The target is the transcription antitermination protein NusB.

Target sequence: MRWSSREPAVTATRRRSGRRHRGRELALRVLFELEGSAKDPEKTLLYQADDMGAAADVLAFARSLVWGTLRQLDTIEASISAASVHWRLEEIGKVERAVLRLGGYELLFEPSVPAAVVIDESVELAKAYAGGEAAGYVNGVLGHIAEQQRVGRAAQ

Starting minibinder: DDIEEALAFLDVVDGEDLAGLQRYERLVSRKIRRLPPGSRARRAFEELRDLLREIIARHEALEGGSYEEIDAADAESAREIEELAARIRQ

The predicted pose of the binder on its target:
């Protein structure tokens, strides 16, 4: 896959840099590269951060996301598989899997982030890197996971 | 709960660029439509939406502005975010 960014033009001179969006983009690139490889996650983070020109805070956020996702991968994939009734995880595109793993991590393990924000950011990444059909699929799967989280919390 | 969600939105606004703020305003606007009229949660989200719109307009009006003008706008926005968060917690 080409790492051709479709990011909106960044407004020069503004302090608001889009740190969280850029961090998720970096995390996506790393998770995509790591799938099916023996590459070291930390070396891959550093390579991709350098390639992106990522600031230290962007890298720190992406590092947290990457390692969090990797440590919880079995749980995340079980939730994705349960929410994706028509296709097995290995049958969807590699970009879609990486986005779903990242968004699934945040929905399951970052309750301080609004589910709507996680889903919107994930859909934007899927749209940018895999197109509108992928974005729709990602929206559906993550929406289901978020709804299951909401129901589970309400029952406590 | 819906009040905690409003507070979580205020937390994630920090550091977002204009495009991100615009997306968040649309998410907040959609959430309002699902909340009962007159509810505490709906009022909290309405205040959040209005603040986001103000922050967006403030930064759009400063296109091409000096570093000092942009920094002052960011500081005012941060203060308004903290004040709204404090009101919602009450």
């Amino acid at each position: 896959m080409r790492w051709s960014s479709r990011e909106p033009a960044v407004t020069a001179t503004r302090r608001r840099s889009g740190r969280r969006h850029r961090g998720r983009e970096l995390a996506l690139r790393v998770l995509f590269e790591l799938e099916g490889s023996a590459k070291d996650p930390e070396k891959t983070l550093l390579y991709q951060a350098d390639d992106m020109g990522a600031a230290a805070d962007v890298l720190a956020f992406a590092r947290s996301l990457v390692w969090g996702t990797l440590r919880q991968l079995d749980t995340i994939e079980a939730s994705i598989s349960a929410a994706s009734v028509h296709w097995r995880l290995e049958e969807i595109g590699k970009v879609e899997r990486a986005v779903l793993r990242l968004g699934g991590y945040e929905l399951l393990f970052e309750p301080s982030v609004p589910a709507a924000v996680v889903i919107d950011e994930s859909v934007e990444l899927a749209k940018a890197y895999a197109g509108g059909e992928a974005a729709g699929y990602v929206n559906g799967v993550l929406g289901h996971i978020a709804e299951q989280q909401r129901v589970g919390r309400a029952a406590q | 709960d819906d009040i905690e969600e409003a507070l979580a939105f205020l937390d994630v606004v920090d550091g977002e660029d204009l495009a991100g703020l615009q997306r968040y305003e649309r998410l907040v606007s959609r959430k309002i439509r699902r909340l009962p009229p007159g509810s505490r949660a709906r009022r909290a989200f309405e205040e959040l939406r209005d603040l986001l719109r103000e922050i967006i307009a403030r930064h759009e009006a400063l296109e091409g502005g000096s570093y000092e003008e942009i920094d002052a706008a960011d500081a005012e926005s941060a203060r308004e975010i903290e004040e709204l968060a404090a009101r919602i917690r009450q």

All structures and binding outcomes here are computed predictions, and none has been measured.

Problem: The starting binder is the first incumbent, meaning the best design so far. Give a verdict on its replacements V12Y, G15W and E60Y: tighter, looser, or the same predicted binding?

Solution: Far looser, with no reliable bound arrangement. In the incumbent, V12 rests on target P114, the backbone of loop residue G15 hydrogen-bonds to that of target S17 and G18, and E60 makes no lasting contact. Large rings at 12 and 15 may crowd these close approaches. The incumbent stays.

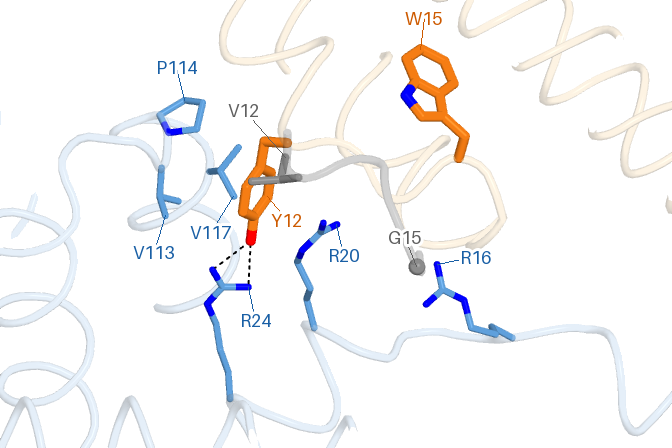
V12Y and G15W near target R20, P114 and V117, with old side chains gray, new ones orange and target residues blue. Each close-up shows one of several predicted models, with close polar atoms joined by dashes; some don't hold up in repeat predictions, and the text doesn't count them.

Problem: Do V12T, H59E and A78L leave predicted binding intact?

Solution: No, they impair it, and the design is dropped. T12 trades valine's nonpolar contact with target P114 for contact and a backbone hydrogen bond with target R20. Position 59 goes from grazing target R16 to forming a salt bridge with it, while 78 stays off the interface. Binder D74 gains a salt bridge to target R15, but V13 loses its hydrogen bond to target R16 and R23 its packing against target E124. The new bonds apparently fail to repay the losses.

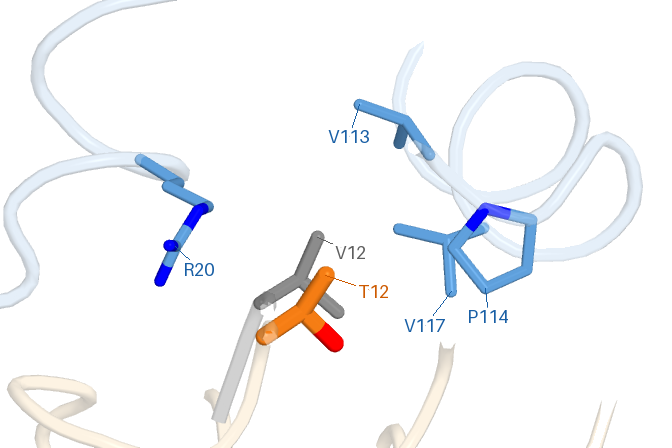
V12T beside target R20, V113, P114 and V117.

Problem: Weaker or stronger in the prediction: the binder with V13L, S29A and Y67E?

Solution: Stronger, and it becomes the incumbent. Y67 in helix 4 only brushes target R15, whereas E67 forms salt bridges with target R14 and R15. An acid suits this arginine-rich loop, though the credit cannot be separated from the other replacements. L13 gives up valine's backbone hydrogen bond to target R16, and position 29 remains out of contact. Binder G15 gains a hydrogen bond to target R19 and H59 one to target R16, while V12 eases away from target P114.

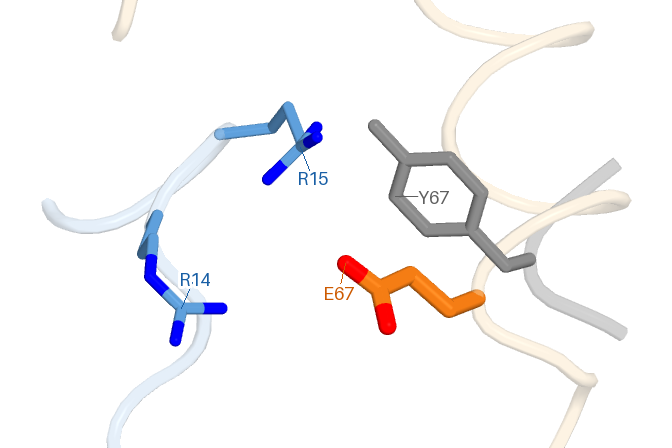
Y67E with target R14 and R15.

Problem: What would you expect if V12F, H59V and D71E were applied to the incumbent?

Solution: Expect much weaker binding. The model finds no convincing complex, so the incumbent stands. V12 lies lightly against target R20, V113, P114 and V117, where phenylalanine may be too large. Valine at 59 cannot supply histidine's hydrogen bond to target R16, and D71 has no persistent contact to lose.

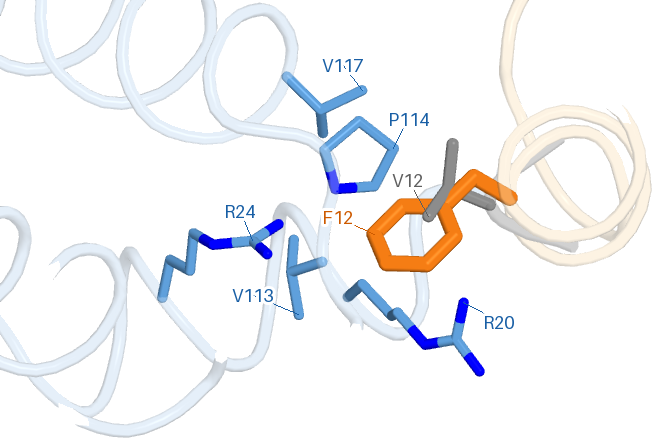
V12F among target R20, V113, P114 and V117.

Problem: Do V12L and L27T hurt predicted binding?

Solution: Yes, and neither is kept. L12 settles onto target P114, which valine only grazes. In helix 2, T27 retains leucine's contacts with target A116, V117 and D120 and adds a hydrogen bond to D120. However, the binder shifts: its E5 engages target P114 to A116, while its G15 loses the backbone bonds to target G18 and R19. That lost pairing, or the smaller nonpolar surface at 27, may explain the decline.

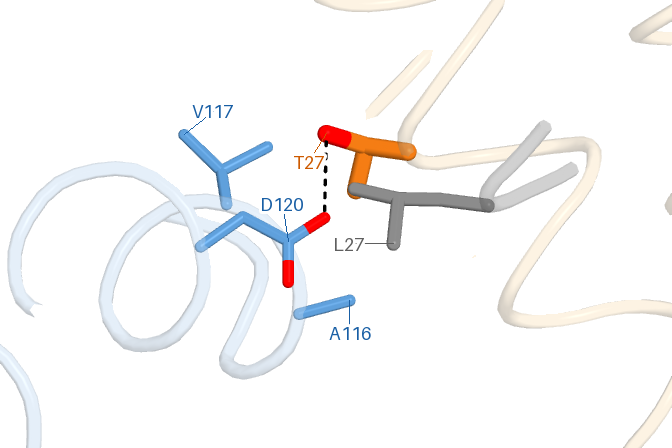
L27T facing target A116, V117 and D120.

Problem: Should I expect G20A, H59R and S77A to leave binding intact, or change it?

Solution: Expect it to stay about the same, so the incumbent remains. A20 gains a faint contact with target E121, and position 77 stays clear of the target. R59 surrenders histidine's packing and hydrogen bond with target R16 and merely skims target S17. Binder D74 also loses its salt bridge to target R16. The contacts do not explain why these losses cost so little.

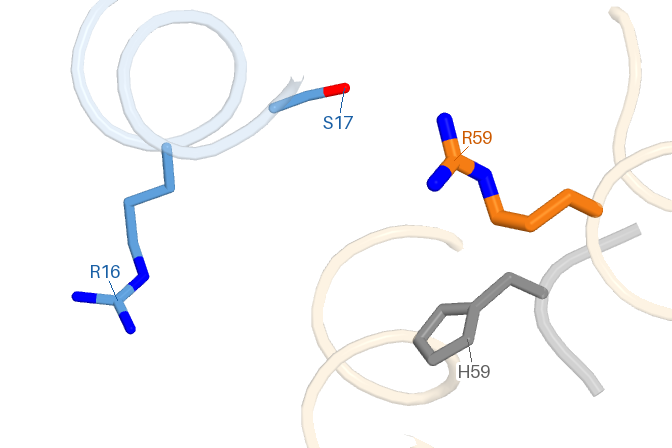
H59R near target R16 and S17.

Problem: Give a verdict on D11M and L27R: tighter, looser, or the same predicted binding?

Solution: Much looser, with no dependable placement on the target, and both are discarded. D11 is only a fringe contact for target R20, but methionine removes a complementary charge there. L27 covers target A116, V117 and D120. Although arginine could in principle pair with that aspartate, it would bring a long, charged side chain onto a partly nonpolar patch, a plausible source of trouble.

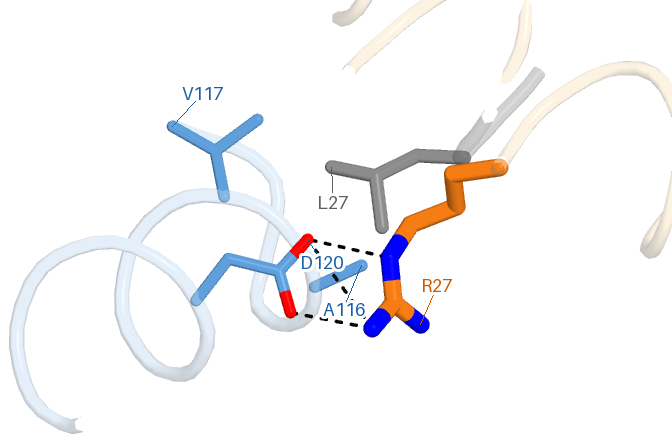
L27R beside target A116, V117 and D120.

Problem: Do V12K, G15H and H59E leave predicted binding intact?

Solution: No, they impair it severely, and the incumbent holds. No trustworthy complex emerges. Lysine puts a positive charge where V12 borders target R20 and the nonpolar V113, P114 and V117. Histidine adds bulk where G15 pairs with the backbone of target G18 and R19, and E59 replaces a hydrogen-bonding partner of target R16. Any of these could contribute.

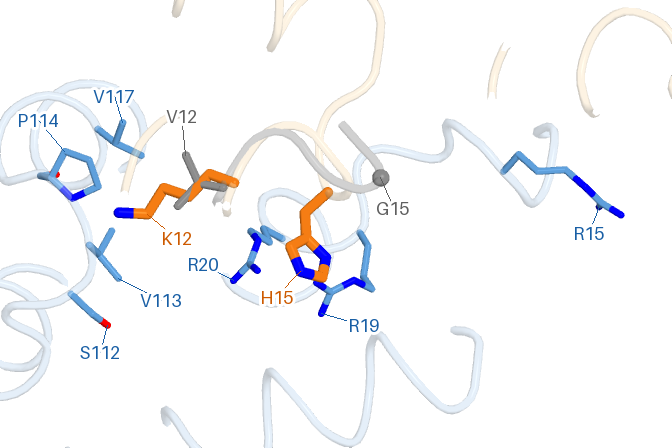
G15H and V12K, with the variant laid onto the earlier design's pose, near target R19, R20, P114 and V117.

Problem: Weaker or stronger in the prediction: the binder with F9L, D17A and E67A?

Solution: Far weaker, without a credible docking position, so none is retained. F9 in helix 1 lies against target P114 and V117, and leucine offers them a smaller surface with no ring. The alanines remove the acid at 17, which touches target G18, and the acid at 67, which bridges to target R14 and R15. Nonpolar packing and charge pairing probably suffer together.

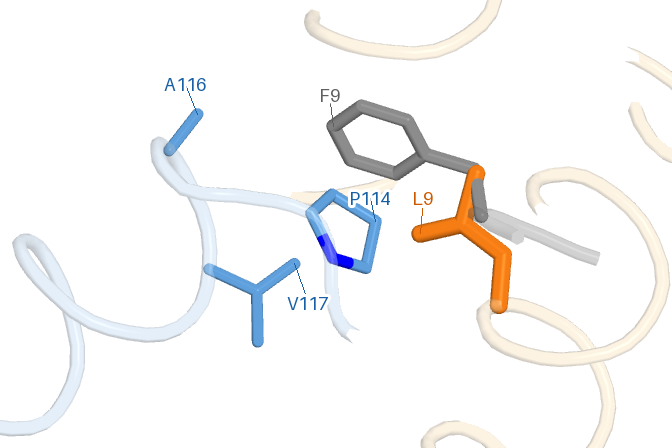
F9L next to target P114, A116 and V117.

Problem: What would you expect if L21E, I55Y and D74W were applied to the incumbent?

Solution: Expect much weaker binding, which leaves the incumbent in place. D74 packs against target R16 and forms a salt bridge with it, whereas uncharged W74 leans on target R15. E21 loses leucine's slight contact with target R16, and position 55 stays off the interface. Binder V12 regains target P114, but R23 loses packing with target D120, and Y24 and H59 lose hydrogen bonds to target E121 and R16. The disturbance thus seems to extend to both the target's loop and its helix.

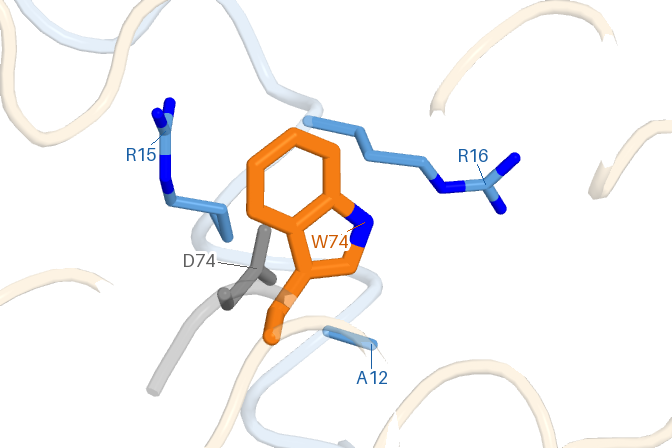
D74W with target A12, R15 and R16.

Problem: Do G15P and I70E hurt predicted binding?

Solution: No, they help, and this design is the new incumbent. Proline, which has no backbone NH, gives up glycine's hydrogen bonds to target G18 and R19. The binder repositions: its D14 now meets target G18 and hydrogen-bonds to the backbone of target R19, its V12 returns to target P114, and its E16 escapes the like charge of target E121. Meanwhile E70 forms salt bridges with target R14 and R16, where isoleucine has no regular partner. Proline may set the loop in a useful shape that tryptophan and histidine do not, but the added acid could equally drive the gain.

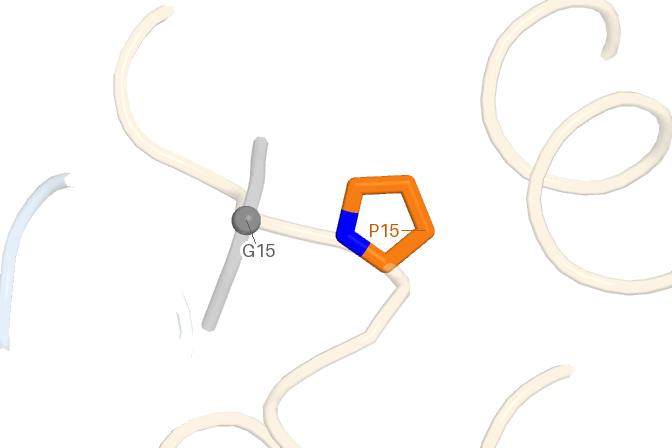
G15P, with the old binder laid onto the new pose and no target residue near enough to be drawn.

Problem: Should I expect L27I and G65A to leave binding intact, or change it?

Solution: Expect it to remain essentially intact, and the incumbent is kept. I27 maintains contact with target D120 but loses leucine's reach to target A116 and V117. In the binder's loop, A65 drops glycine's passing contact with target R14. Set beside threonine and arginine, isoleucine suggests that nonpolar character at 27 matters more than exact shape.

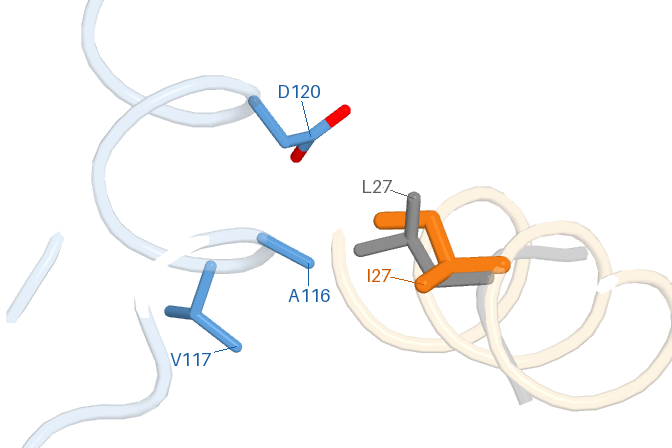
L27I opposite target A116, V117 and D120.

Problem: Give a verdict on F9E, V12A and E16Y: tighter, looser, or the same predicted binding?

Solution: Far looser. The binder has no well-defined seat on the target, and the design is set aside. F9 and V12 both cover target P114 and V117, so charging one and shrinking the other probably undermines that hydrophobic contact. Tyrosine also displaces the loop glutamate that touches target G18 and hydrogen-bonds to the backbone of target R19.

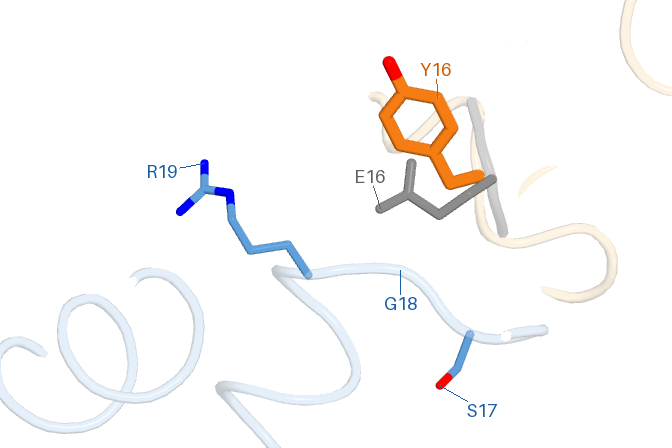
E16Y, with the variant laid onto the earlier design's pose, near target S17, G18 and R19.

Problem: Do D14L, E16Q and R23Y leave predicted binding intact?

Solution: No, they impair it greatly, leaving the bound arrangement uncertain and the incumbent unchanged. D14 hydrogen-bonds to the backbone of target R19 and R20 and forms a salt bridge with R20, which a leucine side chain cannot do. Q16 can still hydrogen-bond but lacks glutamate's charge. Tyrosine cannot reproduce the salt bridges from binder R23 to target D120 and E121. Losing complementary charges in both regions is a likely cause.

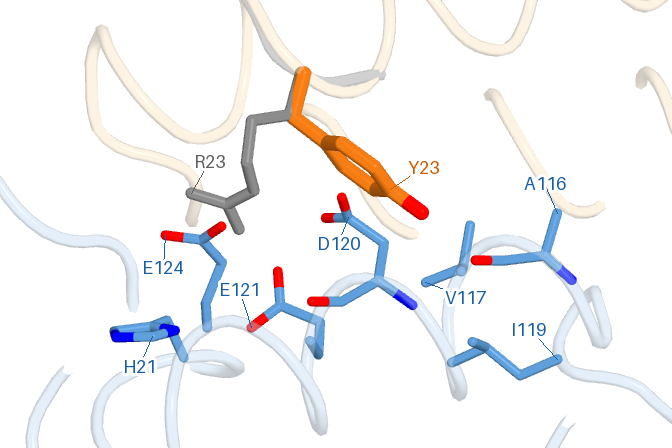
R23Y, with the variant laid onto the earlier design's pose, near target D120, E121 and E124.

Problem: Weaker or stronger in the prediction: the binder with V12T, L13V and G65A?

Solution: Much weaker, so the incumbent stays. T12 keeps target V117 but loses P114, and gains a backbone hydrogen bond to target R20. Position 13 skims target R20 either way, and A65 again leaves target R14. Binder D14 loses its packing, hydrogen bond and salt bridge with target R20. Since G65A is tolerated alongside L27I, suspicion falls on 12 and 13, which may pull the neighboring aspartate out of position.

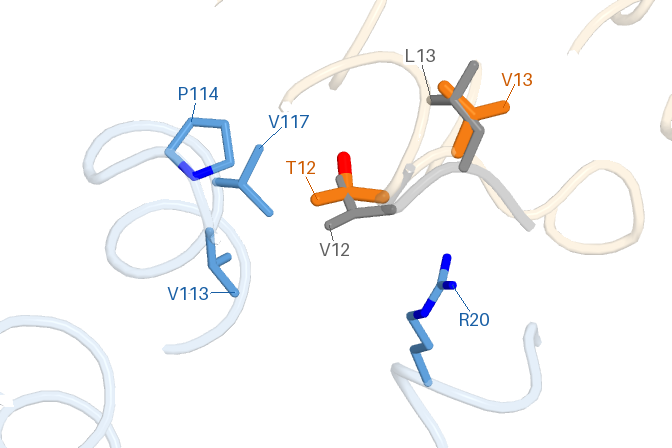
V12T and L13V with target R20, V113, P114 and V117.

Problem: What would you expect if L18Y, R33A and D50A were applied to the incumbent?

Solution: Expect stronger binding, and all three are carried forward. L18 in helix 2 only glances off target R16, while Y18 lies against target R15, and an aromatic ring is a good partner for arginine's flat, charged end. Positions 33 and 50 have no sustained target contact before or after, and binder E70 loses its salt bridge to target R14. Tyrosine is the most direct explanation, though indirect effects of the alanines remain possible.

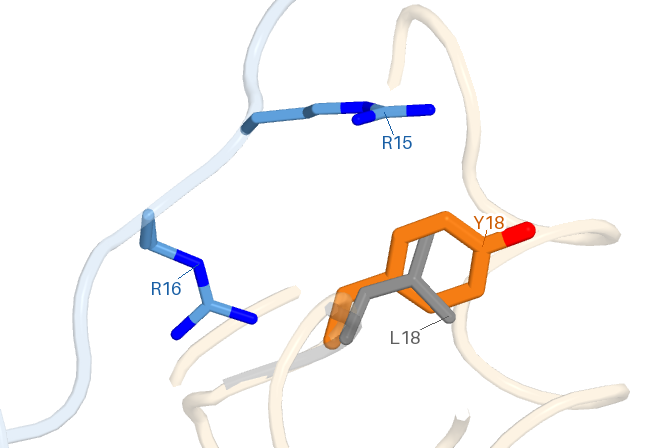
L18Y near target R15 and R16.

This last design is the best overall, with a confidently modelled interface and far better predicted binding than the start. It carries V13L, G15P, L18Y, S29A, R33A, D50A, Y67E and I70E.

Final sequence: DDIEEALAFLDVLDPEDYAGLQRYERLVARKIARLPPGSRARRAFEELRALLREIIARHEALEGGSEEEEDAADAESAREIEELAARIRQ

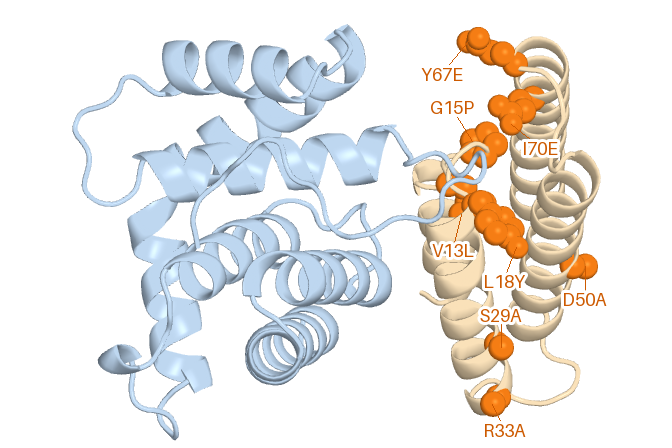
The whole final complex, with the target pale blue, the binder pale orange and side chains that differ from the start as orange spheres.

The predictions favor nonpolar cover for target P114, A116 and V117, supplied by binder A8, F9, V12, Y24 and L27. Keep the ring at 9, valine at 12, and leucine or isoleucine at 27. Every design that replaces V12 fares worse, although always with other replacements present. Next to this patch, the target's acidic helix suits binder R23, which pairs with target D120 and E121, and Y24, which hydrogen-bonds to target E121.

For the target's arginine-rich loop, the predictions favor acids and hydrogen-bond acceptors: binder D14 and E16 along target G18 to R20, and E70 and D74 at target R16. They also favor the designs with proline at 15, glutamate at 67 and tyrosine at 18, the last against target R15. Avoid large aromatics at 12 and 15, polar or charged side chains at 9, 12 and 27, and removing the charges at 14 and 23. Judge any new hydrogen bond or salt bridge together with the contacts it displaces.